# Fitting a nanobody to a DUF3331 domain

A site that mixes polar backbone, oily side chains and charge poses a chemical problem: a binder must cover the oily parts while replacing the hydrogen bonds that buried polar groups lose to water. Our target, a DUF3331 domain-containing protein from Comamonadaceae, offers such a site. All structures and binding outcomes here are model outputs, not measurements.

Target: MSKLLSINARPSDGLASLTVRDSGELYSGQLWSKCKARKSGVCDASGERYRPGAEIYRPVGNSRNRSMRILAALIDNT

Starting nanobody: DVQLQASGGGSVQAGGSLRLSCVASQNLSTSVPMGWYRQVPGSQRERVALIKGDLLIYAGSVEGRFTISRDNAKNSIYLQMNNLKPEDSAVYYCRADAGRAYWGQGTQVTVSS

Computed backbone of the complex, before any changes:
Amino acid sequence: MSKLLSINARPSDGLASLTVRDSGELYSGQLWSKCKARKSGVCDASGERYRPGAEIYRPVGNSRNRSMRILAALIDNT
Amino acid sequence: DVQLQASGGGSVQAGGSLRLSCVASQNLSTSVPMGWYRQVPGSQRERVALIKGDLLIYAGSVEGRFTISRDNAKNSIYLQMNNLKPEDSAVYYCRADAGRAYWGQGTQVTVSS
């Protein structure tokens, strides 16, 4: 199961350092970037569905959890 | 309109604990995001903790030391703050996102070294 544990930093607009758990594996201080969803999906933190055009965060790079997506409303400080 | 009233702030020495409470004027669904924010003079408010249903999210600087919780029977959320540091000194505000943002009045937390 996927879980957002903490938001460690927001180095710039559209970037966040997150600590998440996915399938029992901990990703501490992982860099995530904001984008607009190209496809419908489900937020891995809240279980909420989203449609194309929604603002989401995804891991930067080629980690095992690179398919995780989290709605930007849960990450952004607004 | 939702009114929020925060309480439980105070002065404490480093390493100590405080528990903040925030009561809402009406019953809010657990799906309504609520949270605690803090602000030091000259800085923007920063989110410390968020609760939405079963989802709990913390700022990294407080993770492992602070715990947010909700008691819906009392229309309340809480922030248990353990192992307090001088850097935690701030005015703490509660917030609810029920169609729009609602803010409580602040409660001062002061941590002495």

Numbering runs sequentially along each chain, without an antibody scheme. Mutations are always in the binder, and each design is compared with the reference, the best design so far.

At the start, the binder's CDR2 lies against the target's Leu4 to Ile7 strand and reaches its Ala45, Ser46 and helical Leu74. Binder Lys52 forms a salt bridge with target Glu48, while binder Arg47 and Arg95 hydrogen-bond to backbone near the target's C-terminus.

## CDR2 and the target's first strand

Problem: How do Leu55Val and Tyr58Phe affect binding strength?

Solution: Predicted strength increases, and this design becomes the reference. Val55 keeps target Ser46 but gives up Ala45 and Leu74. Phe58 retains the backbone hydrogen bond to target Ile7 and adds one to Leu5. Closer strand pairing may explain the gain, though neither mutation is tested alone.

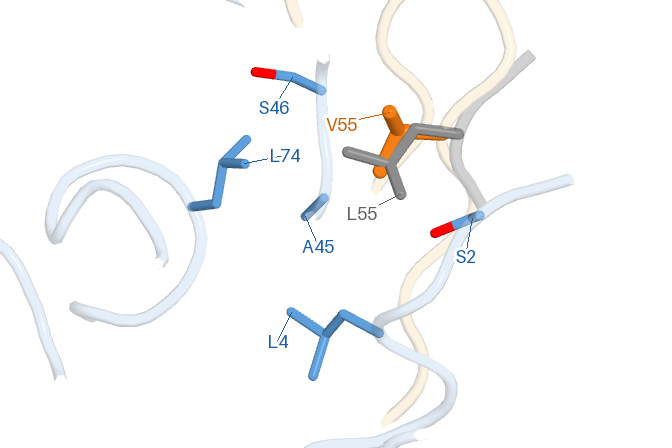
Leu55Val near target Ala45, Ser46 and Leu74, with the old side chain gray, the new one orange and target residues blue. These views use one predicted model apiece and draw its polar contacts as dashes; the description keeps to bonds found in a majority of the models.

Problem: Is this binder improved by Leu56Phe, Ile57Val and Ala98Tyr?

Solution: It appears so in the model, and all three carry forward. Where Leu56 only grazes the target, Phe56 rests on Ser2 and pairs its backbone with Lys3 and Leu5. Val57 trades target Leu4 and Leu74 for Leu5, keeping Ile7. Binder Asp54 gains a backbone bond to Lys3, Val55 regains Ala45, and Phe58 reaches Leu4. The longer pairing plausibly helps; position 98 makes no lasting contact either way.

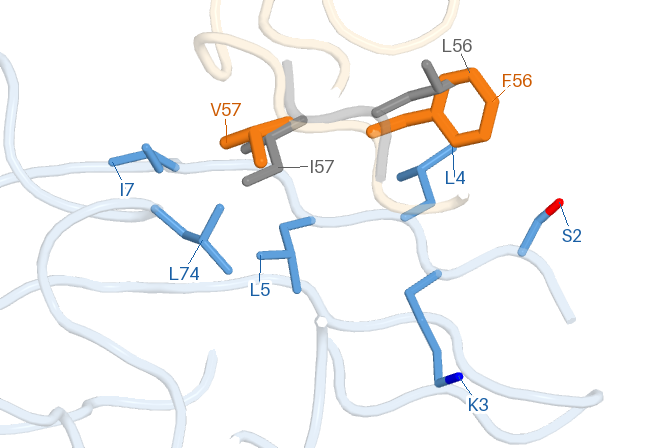
Ile57Val and Leu56Phe beside target Ser2 to Leu5, Ile7 and Leu74.

Problem: Are Phe56Leu, Phe58Ile and Ala59Tyr likely to hurt the interaction?

Solution: Yes, the predicted loss is large, and no reliable complex emerges. The mutations remove both rings that lie against target Ser2 and Leu4, which may support the strand pairing. They also add bulk where Ala59 just brushes target Ser6 and Ile7.

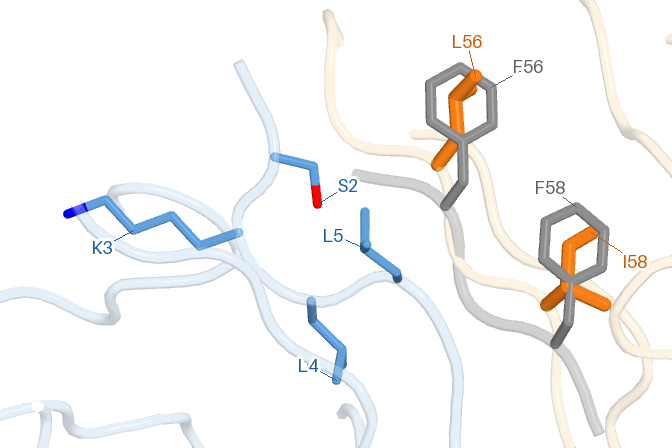
Phe58Ile and Phe56Leu beside target Ser2 to Leu5.

Problem: What do Phe56Tyr and Phe58Trp do to affinity?

Solution: They reduce predicted affinity. The backbone bonds at both positions survive, Tyr56 adds contact with target Leu4, and binder Glu63 gains a hydrogen bond to Ser6. Trp58, however, loses the packing of Phe58 against Leu4, so the larger ring may fit less well.

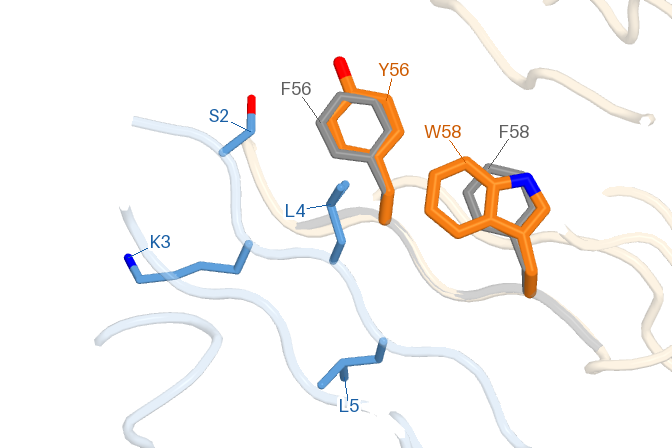
Phe56Tyr and Phe58Trp beside target Ser2 to Leu5.

## Around binder positions 52 to 58

Problem: Is Asp54Phe with Val57Met an upgrade?

Solution: No, it is a major predicted downgrade, with no dependable placement. In the reference, Asp54 sits against target Met1 and Ser2, and Val57 against Leu5 and Ile7. A ring may suit the polar chain end poorly, or the longer methionine may crowd the strand.

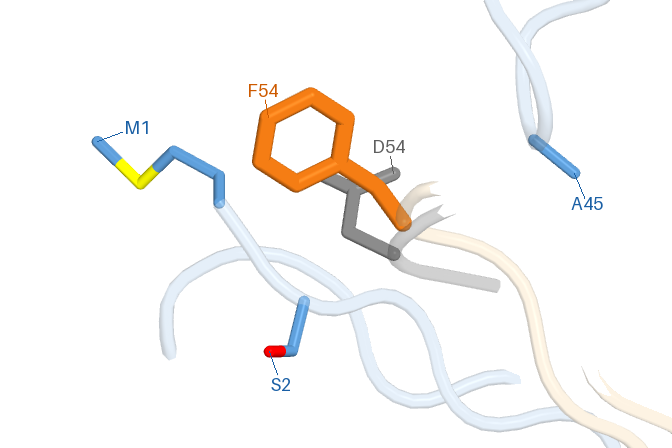
Asp54Phe, overlaid on the reference pose, near target Met1, Ser2 and Ala45.

Problem: What is the impact of Lys52Thr and Phe58Pro on binding strength?

Solution: Predicted strength drops steeply, and the binding mode becomes uncertain. Threonine cannot keep the salt bridge to target Glu48. Proline lacks a backbone NH, at a position that pairs with target Leu5 and Ile7. Either could suffice.

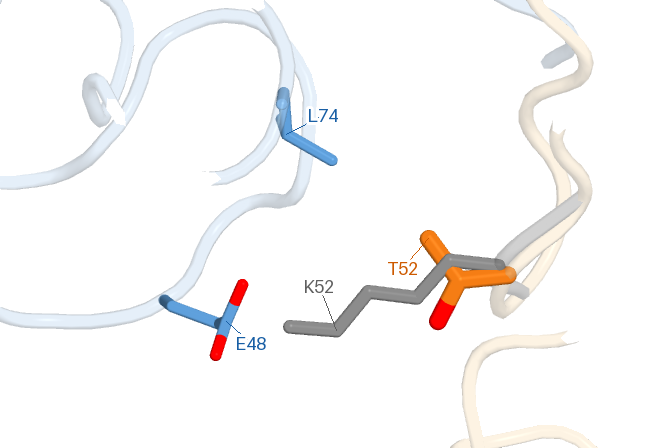
Lys52Thr, overlaid on the reference pose, near target Glu48 and Leu74.

Problem: Do Val55Tyr and Arg95Asn improve this binder?

Solution: It appears not; predicted binding is about the same, so the reference stays. The pose differs, however. Tyr55 meets target Gly29 and Gln30, whereas Val55 touches Lys3, Ala45 and Ser46. Asn95 loses the arginine's bond to the backbone of target Thr78. The tie therefore does not show that the original pose tolerates either mutation.

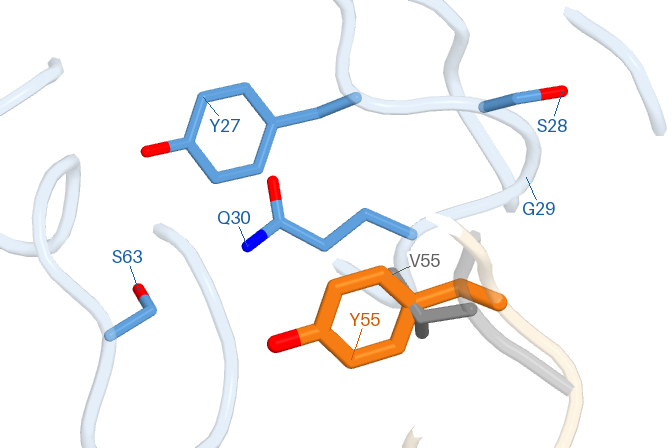
Val55Tyr near target Tyr27 to Gln30 and Ser63, with the old binder laid onto the new pose.

Problem: Would you expect Asp54Met and Phe58Lys to hurt the interaction?

Solution: Yes, the model predicts severe harm and cannot place the binder reliably. Methionine removes the charge beside the target's N-terminus, while lysine puts one where Phe58 covers target Leu4. Both are plausible chemical mismatches.

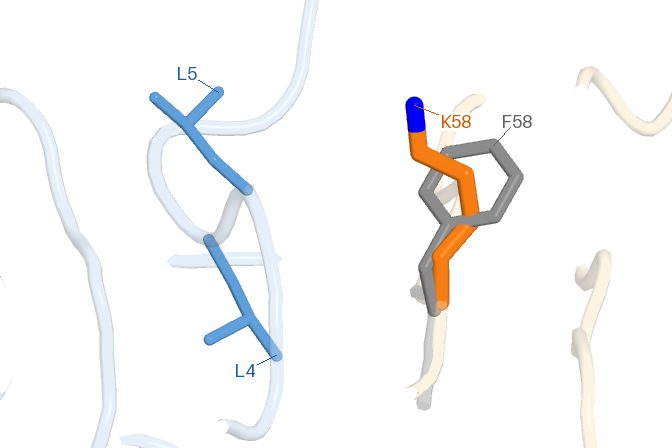
Phe58Lys beside target Leu4 and Leu5.

## Along binder positions 55 to 59

Problem: What happens to affinity with Ala59Leu and Ala101Ser?

Solution: Predicted affinity rises, and this design becomes the reference. Ala59 skims target Ser6 and Ile7, Leu59 skims only Ile7, and position 101 has no stable contact before or after. These contacts do not explain the gain.

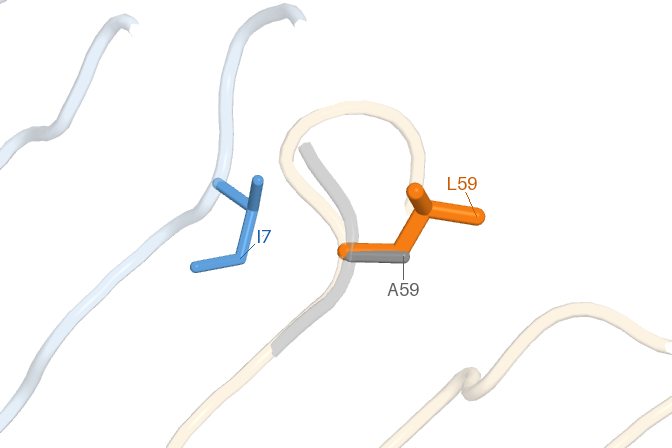
Ala59Leu beside target Ile7.

Problem: Do Val55Ser, Phe56Tyr and Phe58Arg make an upgrade?

Solution: No, they make a steep predicted downgrade, without a trustworthy pose. In this reference, Val55 nestles against target Ala45, Ser46 and Leu74, and the phenylalanines against Ser2 and Leu4. All three replacements are more polar, which probably weakens that packing.

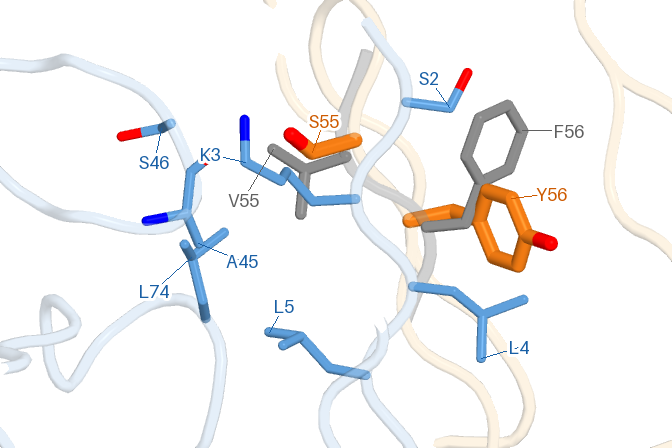
Val55Ser and Phe56Tyr, overlaid on the reference pose, near target Ser2 to Leu5, Ala45, Ser46 and Leu74.

Problem: How does binding strength respond to Val55Ile and Phe58Trp?

Solution: It falls sharply in the prediction, and no clear pose remains. Both mutations stay hydrophobic but add volume, suggesting limited room around target Ala45, Ser46 and Leu4. Trp58 costs less in its earlier design, so Ile55 may contribute, although other residues differ too.

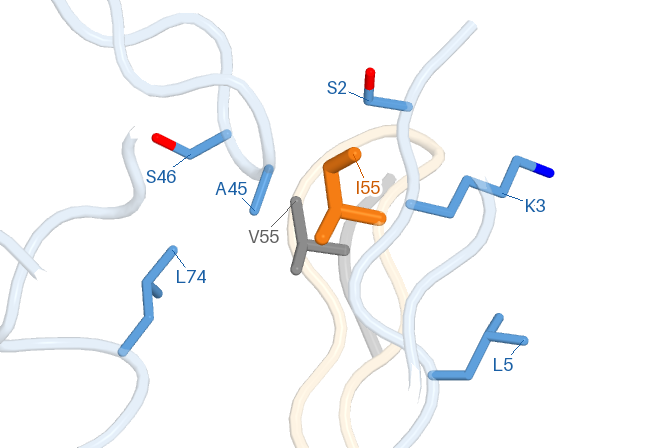
Val55Ile near target Ser2, Lys3, Leu5, Ala45, Ser46 and Leu74.

Problem: Is the binder improved by Val57Ile and Leu59Asn?

Solution: It appears not; predicted binding worsens greatly. Ile57 returns to target Leu4 and Leu74, leaving Leu5 but keeping Ile7, while Asn59 only brushes Ser6 and Ile7. Binder Asp54 and Phe56 lose their backbone bonds to target Lys3, and Val55 loses Ala45. This echoes the earlier Ile57 designs, suggesting that one extra carbon can disturb the pairing.

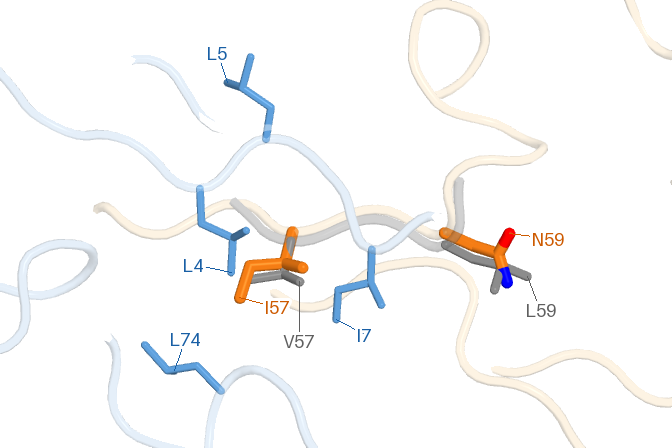
Val57Ile and Leu59Asn near target Leu4, Leu5, Ile7 and Leu74.

## CDR2 and the target's chain ends

Problem: Are Asp54Tyr and Val55Asp likely to harm the interaction?

Solution: Yes, heavily according to the model, which finds no convincing complex. Asp54 in this reference hydrogen-bonds to the backbone of target Met1, a bond tyrosine is unlikely to reproduce. Asp55 also brings charge to the valine's spot against target Ala45 and Leu74.

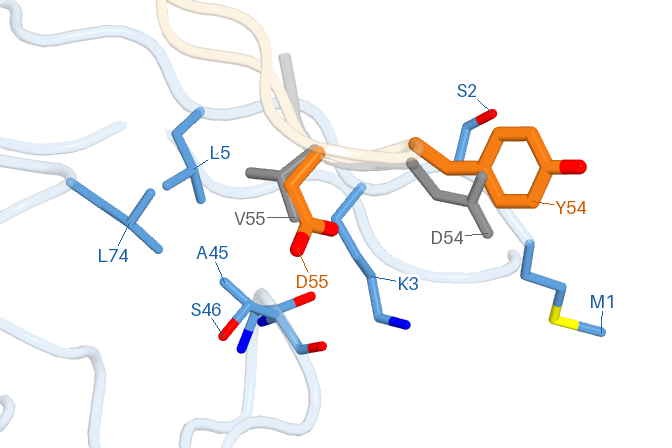
Asp54Tyr and Val55Asp, overlaid on the reference pose, near target Met1 to Lys3, Leu5, Ala45, Ser46 and Leu74.

Problem: What do Asp54Val and Arg95Leu do to affinity?

Solution: They greatly reduce predicted affinity, leaving the pose unresolved. The original side chains bond to backbone at opposite ends of the target, Met1 and Thr78. Neither replacement has a side chain able to hydrogen-bond, so both anchors are presumably lost.

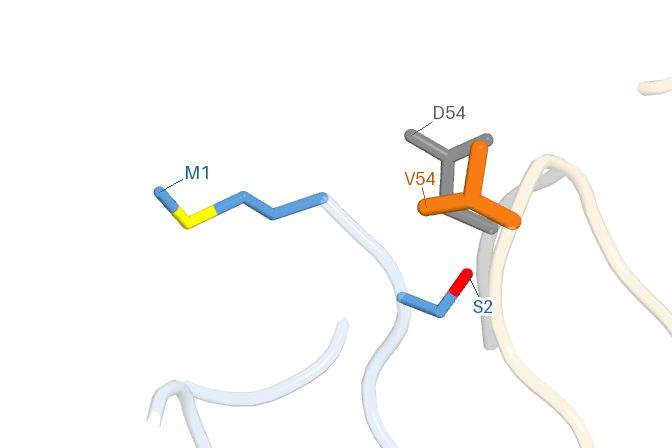
Asp54Val, overlaid on the reference pose, near target Met1 and Ser2.

Problem: Is Phe58Tyr with Leu59Ala an upgrade?

Solution: No, it is a large predicted downgrade. Tyr58 keeps the backbone bond to target Ile7 but loses the Leu5 bond and the packing on Leu4, which binder Val57 now touches. Both Lys3 pairings and the Val55 contact with Ala45 also go. Position 59 grazes Ile7 either way. Since an earlier reference pairs fully with Ala59 in place, the added hydroxyl is the likelier cause.

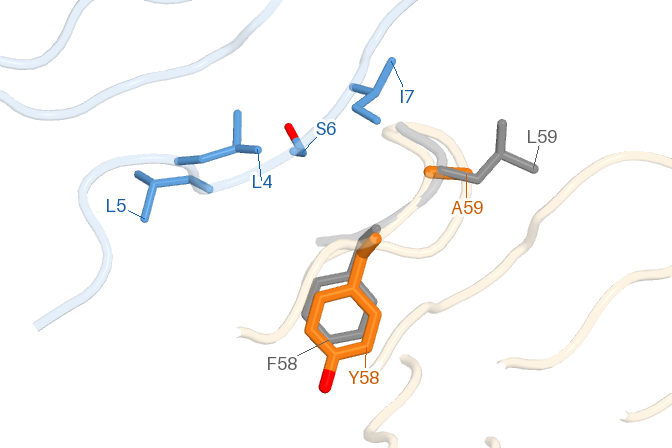
Phe58Tyr and Leu59Ala beside target Leu4 to Ile7.

Problem: How do Leu50Asp, Phe58Ser and Arg95Lys change binding strength?

Solution: Predicted strength decreases sharply, with no credible arrangement. Leu50 and Phe58 cover target Leu74 and Leu4, which small polar residues probably cannot do. Lys95 keeps the charge but may miss the bond to target Thr78.

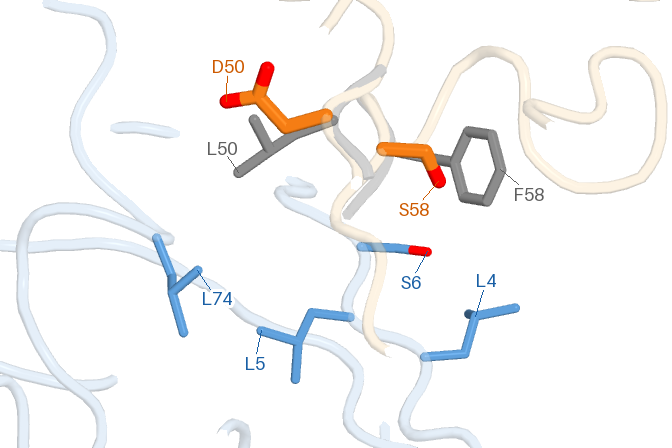
Phe58Ser and Leu50Asp, overlaid on the reference pose, near target Leu4 to Ser6 and Leu74.

Problem: Is this binder improved by Asp54Tyr and Val55Tyr?

Solution: It appears not; modelled binding is much worse and the placement unreliable. Two large rings replace compact residues at target Met1 and at Ala45, Ser46 and Leu74, and may overcrowd that corner.

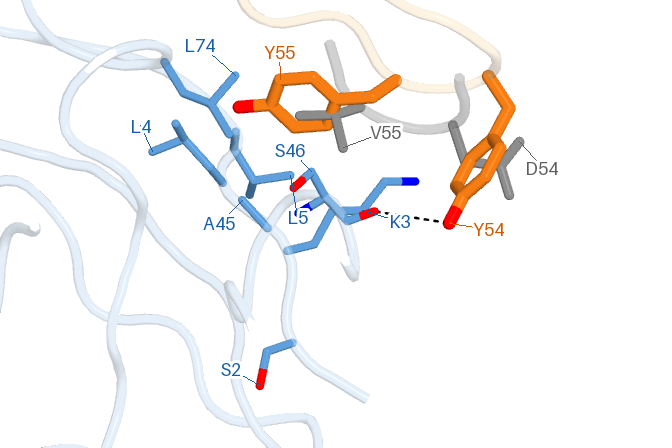
Val55Tyr and Asp54Tyr near target Ser2 to Leu5, Ala45, Ser46 and Leu74.

## What this target wants

The best design carries Leu55Val, Leu56Phe, Ile57Val, Tyr58Phe, Ala59Leu, Ala98Tyr and Ala101Ser. Its interface is confidently modelled, and it is predicted to bind far better than the start.

Final nanobody: DVQLQASGGGSVQAGGSLRLSCVASQNLSTSVPMGWYRQVPGSQRERVALIKGDVFVFLGSVEGRFTISRDNAKNSIYLQMNNLKPEDSAVYYCRADYGRSYWGQGTQVTVSS

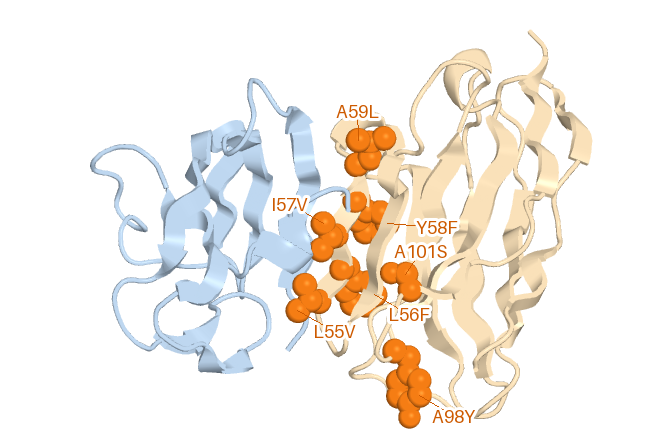
The final complex, with the target pale blue, the binder pale orange and side chains that differ from the start as orange spheres.

The predictions favor a CDR2 that pairs like a β-strand with target Lys3, Leu5 and Ile7, through the backbones of binder positions 54, 56, 58 and 60. They favor phenylalanine at 56 and 58, against target Ser2 and Leu4, and compact valine at 55 and 57, against the Ala45 patch and the strand. Binder Leu50 covers target Leu74, while Leu59, Tyr98 and Ser101 have no clear contact role.

Around this core, the favored design keeps its polar anchors: binder Asp54 to target Met1, Lys52 to Glu48, Arg47 to Leu74 and Asn77, and Arg95 to Thr78. Because mutations always come in groups, individual preferences remain inferences. The predictions argue against hydrophobic or aromatic replacements for Asp54, added bulk at 57, bulk or polarity at 55 in this pose, and every tested departure from Phe58, even tyrosine.